Designing an antibody Fv against a Longimicrobium lipocalin

An arginine on one of the target's strands meets both antibody chains, in a site that also holds aromatic and acidic residues. The target is a lipocalin family protein from Longimicrobium sp. All structures and outcomes here come from computer modelling of the interface, not from measurement.

Target: MLRGRFLIAMLIALAATLAGCGDPAGSDGITGEYTLRTVNGTAVPATLDPMTSIQAGSLELRRGGRFSFTIESSVPGSGPIPDRRVTTEEGTYTSSGSTISLFYEDVDANAVPVTGVVSGNTLTLAMPFGGAWVFVR

Starting Fv: VH: QVQLQQSGAELVKPGASVKISCKASGYTFTKSYINWVKQRPGKGLEWIGQISPQSGSTNYNGKFKGKATLTADKSSSTAYMQFSSLTSEDSAVYFCARRASFFSLGLKYWGQGTTLTVSS VL: DIQMTQTTSSLSASLGDRVSISCRASQDISKFLNWYQQKPDGTVKLLIHYASKLHSGVPSRFSGSGFGTDYSLTITNLEQEDIATYFCQQESLFFGTFGAGTKLEIK

Here is the predicted structure of the unmutated complex.
């Protein structure tokens, strides 16, 4: 969809188009629970940074423009077994064409929304830390 | 205005327990993690852990597991950090803090700090 | 664990000077680094996040740079209000490590 940076996303969107028939018009067309598949092209579990591995994730888009975002991660613990961490965040989203913007609850003037693209059953977020996160419903 | 108001200074004996509070205002308390940070005199800052007030889920720095316990009370918009079995190494200023957003790096909002003195 | 080293614990400079404060990580942290200012009264303020992104409301005389393991905070045209201790912090989504701080005094 996007220039140059998303040739891989275009190929994924082509495959998803066959599976995800339907017009994603308005918030009702894109609602549902999306499951995290890749981080920067790597299938989860994927390394985000030297200390953090993303194990799983889900993004629920609800009617009325609210979202819920859950990440399961692991970081090095004090012993041989990594610490497991689960985080859930909520907020609001807007959409315009194929573009989506996520805003956490109680946004202040310094908040930067997370933007992404929805194409059929595939949702790609441009995370400010960790690049492209691809979700599928 | 986002504000984090901490409880007052504590003077305690070794082996005691203490509970430090952080009352939040100016935002929806349940929507952001509360982080806790230790600062000893002449030392840097140490991240202790964080808590989701919505779920009660916690993440700890391994150094503080079993030492600190983080809790939150939704009805009073107050986060708590409890220490047990205090030693002189626990004497420090303790801050609560939160990010501007989940999607931003950096602790933007800080409490005023709570001085804990452990003295025999 | 990632260690953050600020080798200069104290720095003296004159009003109007340009100063740089260094921070070194024990491993590549991919610009996941923040800078904080702590005033003498204990108040802490976020200055810079993601190595070089100036936080809203912070004067433009502050800037950050670096990549990999080596980072710096630069203050130009030093003002009296810049008397503070400056901390770097490596931050991941769920964990963070601070440097010991560099105290800046104006002579």
């Amino acid at each position: 969809m996007l220039r140059g940076r998303f040739l891989i996303a275009m190929l994924i969107a082509l495959a998803a188009t066959l599976a995800g028939c339907g017009d994603p018009a308005g918030s009702d067309g894109i609602t549902g629970e999306y499951t995290l598949r890749t981080v920067n092209g790597t299938a989860v579990p994927a390394t985000l940074d030297p200390m953090t591995s993303i194990q799983a994730g889900s993004l629920e888009l609800r009617r009325g423009g609210r979202f819920s975002f859950t990440i399961e991660s692991s970081v090095p613990g004090s012993g041989p077994i990594p610490d497991r961490r689960v985080t859930t965040e909520e907020g609001t989203y807007t959409s315009s064409g194929s573009t989506i913007s996520l805003f956490y609850e109680d946004v202040d003037a310094n908040a930067v929304p997370v933007t992404g693209v929805v194409s059929g059953n595939t949702l790609t977020l441009a995370m400010p830390f960790g690049g492209a996160w691809v979700f599928v419903r | 205005q986002v504000q984090l108001q901490q409880s007052g200074a504590e003077l305690v004996k070794p082996g005691a327990s203490v509970k430090i509070s952080c009352k939040a205002s100016g935002y929806t308390f349940t929507k952001s993690y509360i982080n806790w940070v230790k600062q000893r005199p002449g030392k840097g800052l140490e991240w202790i852990g964080q808590i989701s007030p919505q779920s009660g889920s916690t993440n700890y720095n391994g150094k503080f597991k079993g030492k600190a316990t983080l809790t939150a009370d939704k009805s009073s918009s107050t986060a708590y950090m409890q220490f047990s079995s205090l030693t002189s190494e626990d004497s420090a200023v303790y801050f609560c803090a939160r990010r501007a957003s989940f999607f931003s790096l950096g602790l933007k909002y800080w409490g005023q700090g709570t001085t804990l003195t452990v003295s025999s | 664990d990632i260690q953050m080293t600020q080798t200069t614990s104290s720095l003296s400079a004159s009003l109007g000077d340009r100063v740089s404060i260094s921070c070194r990580a024990s491993q590549d942290i991919s610009k996941f680094l923040n800078w904080y200012q702590q005033k003498p009264d204990g108040t802490v303020k976020l200055l810079i996040h993601y190595a070089s992104k100036l936080h809203s409301g912070v004067p433009s005389r502050f800037s950050g740079s670096g990549f990999g393991t080596d980072y710096s905070l630069t203050i130009t045209n030093l003002e009296q209000e810049d008397i503070a201790t400056y901390f770097c912090q490596q931050e991941s989504l769920f964990f963070g490590t601070f440097g010991a701080g560099t105290k800046l005094e104006i002579k």

H: and L: mark the binder's heavy and light chains, each numbered sequentially. Unprefixed residues, like that arginine, Arg85, are the target's. Each design edits the incumbent, the best so far.

Design 1. Is the interaction likely to be reinforced by H:Tyr33→Phe, L:Asp28→Tyr, L:Leu93→Tyr and L:Phe95→Gly together? Prediction: No, likely greatly undermined. In the starting Fv, L:Leu93 in CDR-L3 rests against Leu48, while the other three only graze the target. The variant cannot be placed reliably, so no single edit can be blamed.

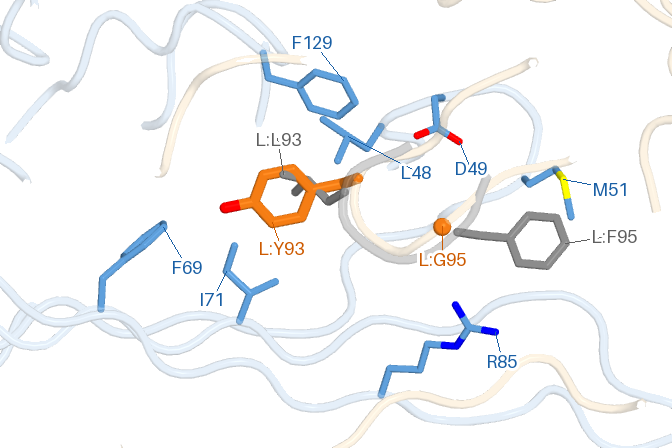
L:Leu93→Tyr and L:Phe95→Gly near Leu48 and Met51, with old side chains gray, new ones orange and target residues blue. Throughout, dashed lines are the polar contacts of just the one model drawn; the description keeps to bonds found in a majority of the models.

Design 2. What impact does H:Ser57→Asp have on binding strength? Prediction: It increases. Neither side chain at this CDR-H2 position holds a lasting contact with the target, so the contacts leave the gain unexplained. This design becomes the incumbent.

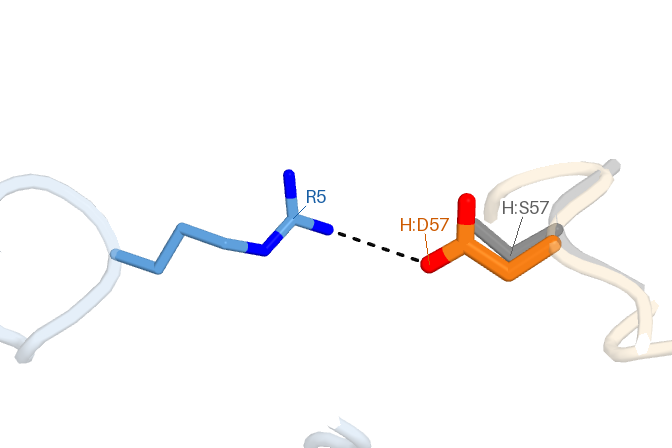
H:Ser57→Asp with Arg5, the old binder overlaid on the new pose.

Design 3. Is H:Phe103→Tyr a gain or a loss for binding? Prediction: Seemingly a large loss. This CDR-H3 phenylalanine nestles among Phe67, Phe69, Glu89, Tyr104, Val114 and Met127. Tyrosine keeps only Phe69 and Tyr104, and neighbouring H:Phe102 loses Phe129. The largely hydrophobic pocket probably accommodates a polar hydroxyl poorly. The edit is dropped.

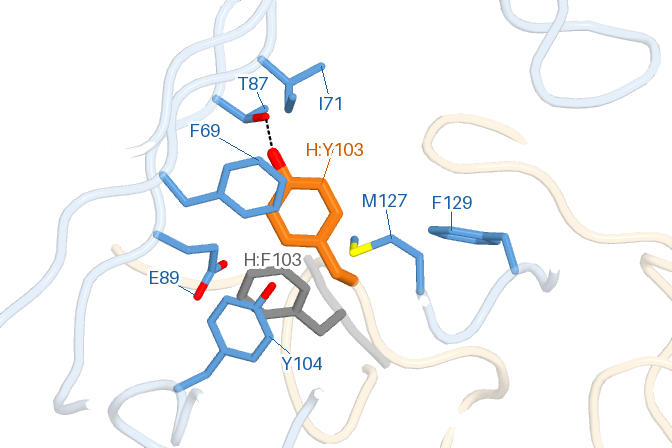
H:Phe103→Tyr with Phe69, Tyr104 and Met127.

Design 4. Would H:Ala100→Gly, H:Phe102→Pro, L:Phe32→Asn and L:Ser92→Thr leave the Fv binding any differently from the incumbent? Prediction: Yes, far more weakly. H:Ala100 has no stable contact, but H:Phe102 lies against Phe69, Ile71, Thr87, Glu89, Phe129 and Trp133. L:Phe32 covers Leu48, Asp49 and Phe129, and L:Ser92 hydrogen-bonds to Asp49. No dependable pose emerges. Losing two aromatic rings is a plausible cause, though no edit is isolated. The incumbent stays.

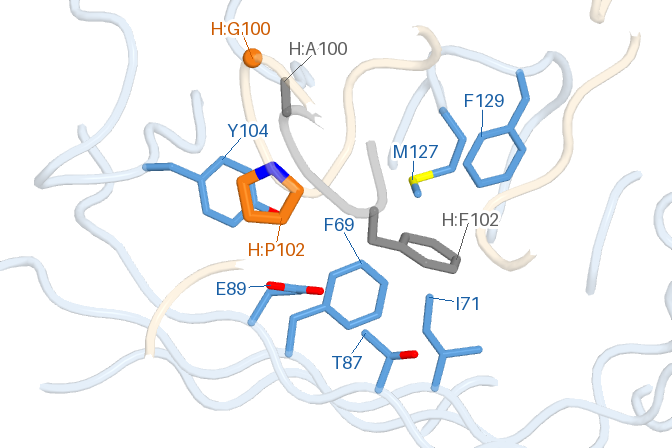
H:Phe102→Pro and H:Ala100→Gly with Phe69, Ile71, Thr87 and Glu89.

Design 5. Is the interaction likely to be reinforced by H:Tyr33→Gln? Prediction: No, likely left much as is. The CDR-H1 tyrosine only brushes Arg85, and glutamine makes no regular contact, suggesting that the ring contributes little. The incumbent stays.

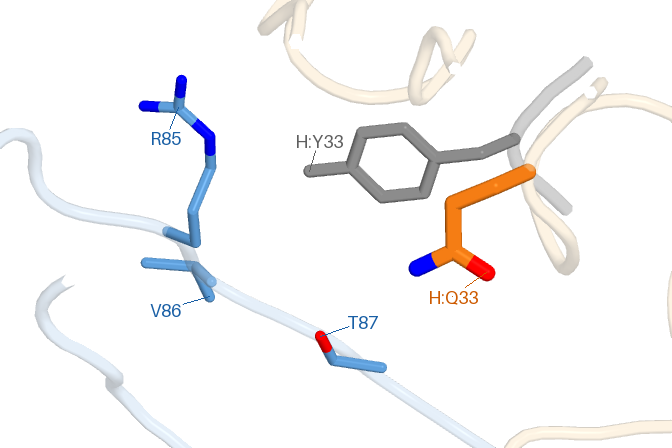
H:Tyr33→Gln beside Arg85, Val86 and Thr87.

Design 6. How do H:Gly26→Ser, H:Phe103→Asn, H:Leu105→Arg and L:Leu93→Lys affect binding strength? Prediction: It decreases sharply. H:Gly26 is peripheral, but the other edits put polar or charged groups where H:Phe103 fills its pocket, H:Leu105 meets Phe129 and L:Leu93 meets Leu48. The variant's position is uncertain. Lost hydrophobic packing probably matters, although the blame cannot be divided. All four edits are dropped.

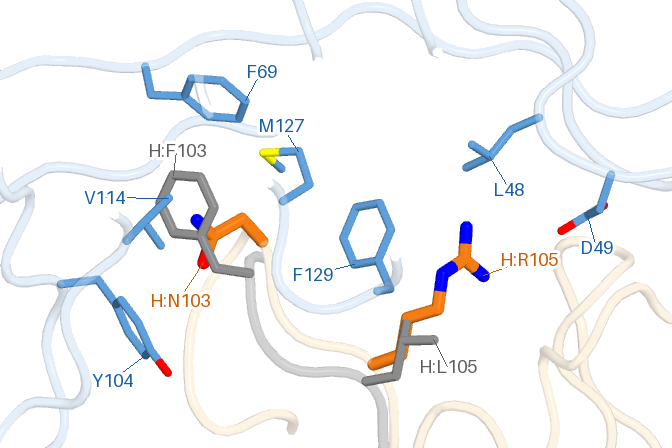
H:Phe103→Asn and H:Leu105→Arg with Phe69, Met127 and Phe129, overlaid on the earlier pose.

Design 7. Is H:Ala100→Arg a gain or a loss? Prediction: Seemingly a gain. The longer CDR-H3 side chain reaches Ala111, where alanine had no lasting partner, and L:Ser92 settles against Asp49. However, H:Phe102 loses Phe129 and H:Lys108 loses its salt bridge to Asp108, so the contacts explain the result only partly. This is the new incumbent.

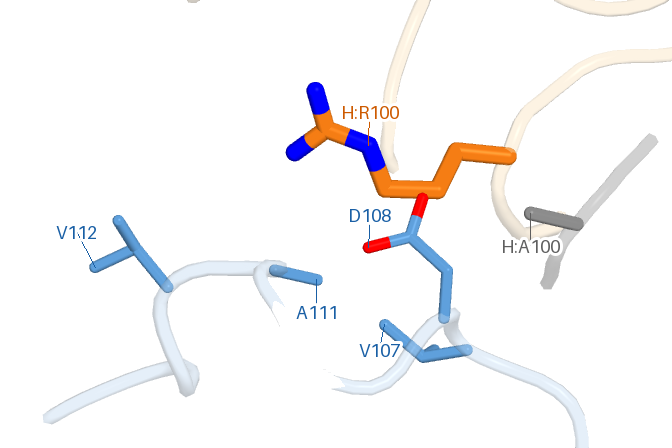
H:Ala100→Arg with Asp108 and Ala111.

Design 8. Would H:Ser104→Arg with L:Phe94→Tyr change how the Fv binds? Prediction: Yes, it binds more strongly. Where serine held no contact, H:Arg104 forms a salt bridge with Asp106, hydrogen-bonds to the Val112 backbone and leans on Pro128. L:Tyr94 keeps the ring's contacts with Thr52, Ser73, Val75 and Arg85, adding hydrogen bonds to Ser73 and Thr87. H:Arg100 loses Ala111. Both new side chains find polar partners, so either or both may be responsible. Both are carried forward.

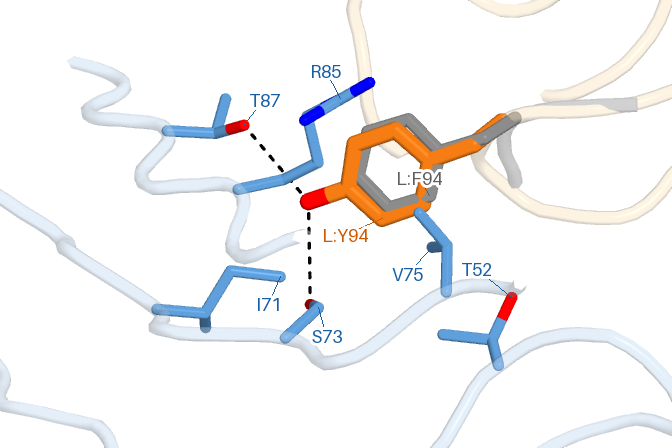
L:Phe94→Tyr with Thr52, Ser73, Val75, Arg85 and Thr87.

Design 9. Is the interaction likely to be reinforced by L:Tyr94→Asp? Prediction: No, likely severely undermined. Aspartate might seem a natural partner for Arg85, yet the variant has no trustworthy pose. Phenylalanine and tyrosine both span Thr52, Ser73, Val75 and Arg85, which suggests that this spot needs a broad ring more than a complementary charge. Tyrosine stays.

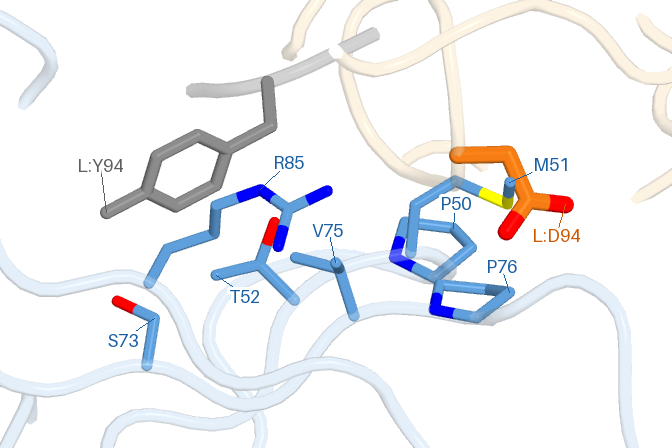
L:Tyr94→Asp with Ser73, Val75 and Arg85, overlaid on the earlier pose.

Design 10. What does L:Tyr50→Trp do to binding strength? Prediction: It is essentially unaffected. Either CDR-L2 ring hydrogen-bonds to the Phe129 backbone and lies over Phe129 and Gly130, so the two apparently do the same job. H:Phe103 picks up Trp133 without evident benefit. The incumbent stays.

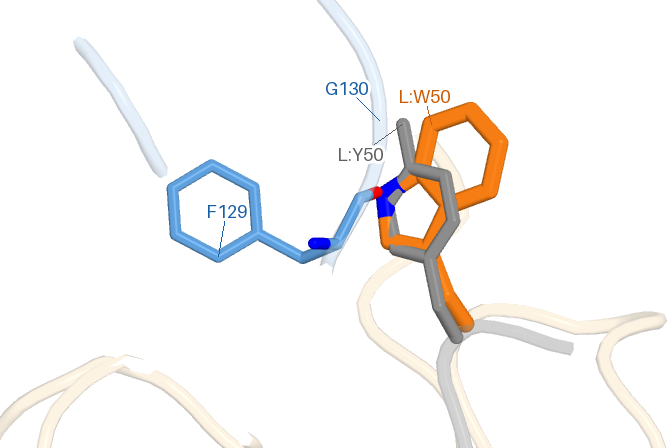
L:Tyr50→Trp beside Phe129 and Gly130.

Design 11. Is the double reversion H:Asp57→Ser and H:Arg104→Ser a gain or a loss? Prediction: Seemingly a heavy loss. H:Asp57 now touches Arg85, and serine does too. H:Ser104, however, gives up Asp106, Val112 and Pro128, while L:Phe95 loses Pro76. A new salt bridge from H:Arg100 to Asp108 does not compensate. The contacts point to the missing H:Arg104, but Design 2 suggests that H:Asp57 may count too. Both are retained.

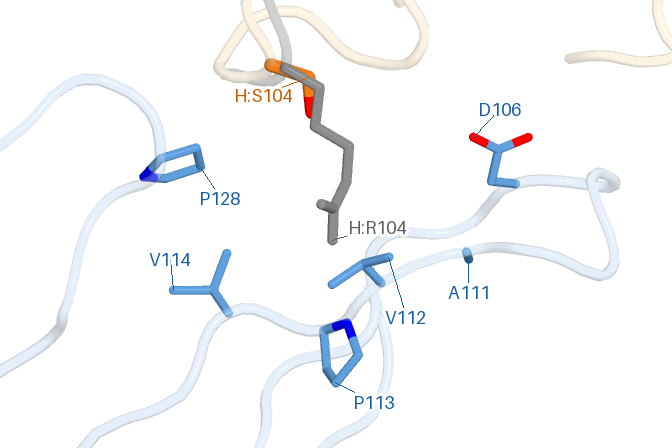
H:Arg104→Ser with Asp106, Val112 and Pro128.

Design 12. Would H:Ser101→Glu leave the Fv binding any differently? Prediction: Yes, much more weakly. This CDR-H3 serine sits at the fringe of Glu89 and Asp106, and glutamate approaches Glu105 as well. Repulsion among these acids is the likely problem. The pose shifts: H:Arg104 pairs with Asp49, and H:Asp57 and H:Thr58 let go of Arg85. Serine stays.

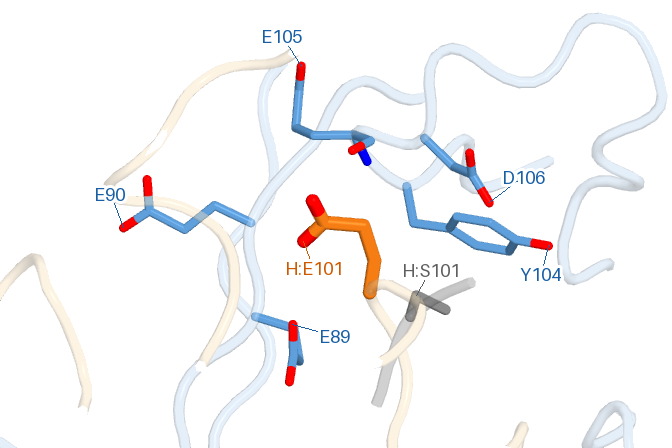
H:Ser101→Glu with Glu89, Glu105 and Asp106.

Design 13. Is the interaction likely to be reinforced by H:Thr58→Ile, H:Arg100→Ala, L:Lys53→Asn and L:Gly96→Ser? Prediction: Yes, likely reinforced. H:Ile58 keeps threonine's backbone hydrogen bond to Arg85. Before and after, H:100 only skims the Asp106 loop, L:53 only skims Pro128, and L:96 has no firm contact. H:Lys108 regains its salt bridge to Asp108, which may help, but no edit can be singled out. H:Arg100 is evidently dispensable in this setting. All four edits are carried forward.

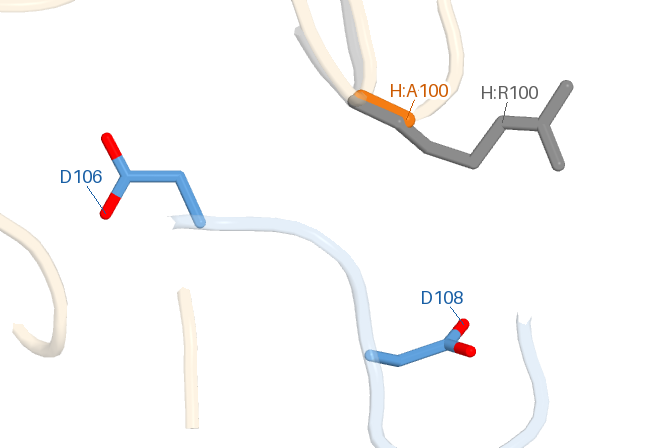
H:Arg100→Ala with Asp106 and Asp108.

Design 14. How does H:Asn59→Gln affect binding strength? Prediction: It decreases. The CDR-H2 asparagine hydrogen-bonds to Arg85, whereas glutamine hardly engages it, and L:Tyr94 loses its bond to Ser73. New contacts from H:Ser101 and H:Phe102 do not make up the difference. The extra methylene probably misplaces the amide. Asparagine stays.

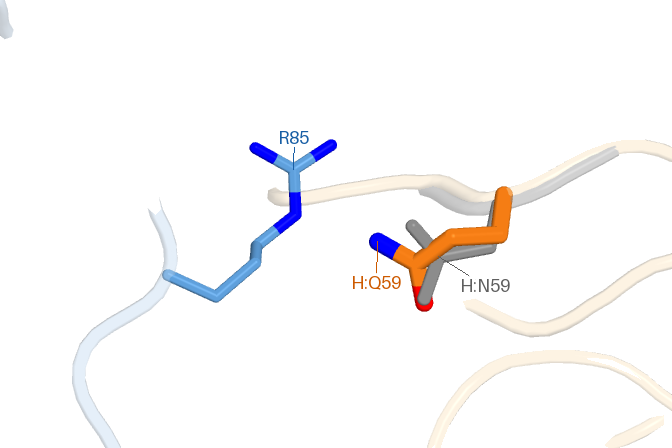
H:Asn59→Gln beside Arg85.

The best overall is Design 13, predicted to bind far better than the starting Fv, with a confidently modelled interface. It carries H:Ser57→Asp, H:Thr58→Ile, H:Ser104→Arg, L:Lys53→Asn, L:Phe94→Tyr and L:Gly96→Ser.

Final Fv: VH: QVQLQQSGAELVKPGASVKISCKASGYTFTKSYINWVKQRPGKGLEWIGQISPQSGDINYNGKFKGKATLTADKSSSTAYMQFSSLTSEDSAVYFCARRASFFRLGLKYWGQGTTLTVSS VL: DIQMTQTTSSLSASLGDRVSISCRASQDISKFLNWYQQKPDGTVKLLIHYASNLHSGVPSRFSGSGFGTDYSLTITNLEQEDIATYFCQQESLYFSTFGAGTKLEIK

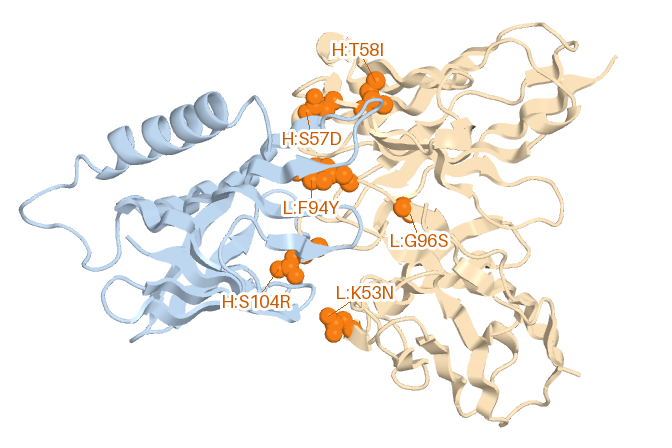
The final complex, target pale blue and binder pale orange, with side chains that differ from the start as orange spheres.

For this target, the predictions favor a hydrophobic centre ringed by well-placed polar groups. Phenylalanine at H:103 suits the pocket around Phe69 and Met127. H:Phe102, H:Leu105, L:Phe32 and L:Leu93 supply further packing, though none is tested alone. Tyrosine or tryptophan at L:50 serves Phe129 about equally.

Around Arg85, the predictions favor asparagine at H:59, aspartate at H:57 and an aromatic ring at L:94, where tyrosine can also bond to Ser73 and Thr87. Along the acidic stretch they favor basic side chains: H:Arg104 by Val112 and Pro128, H:Lys108 paired with Asp108, and H:Lys31 with Glu90 and Glu105. They disfavor a hydroxyl on the H:103 ring, an acid at H:101 or in place of the L:94 ring, and a longer amide at H:59.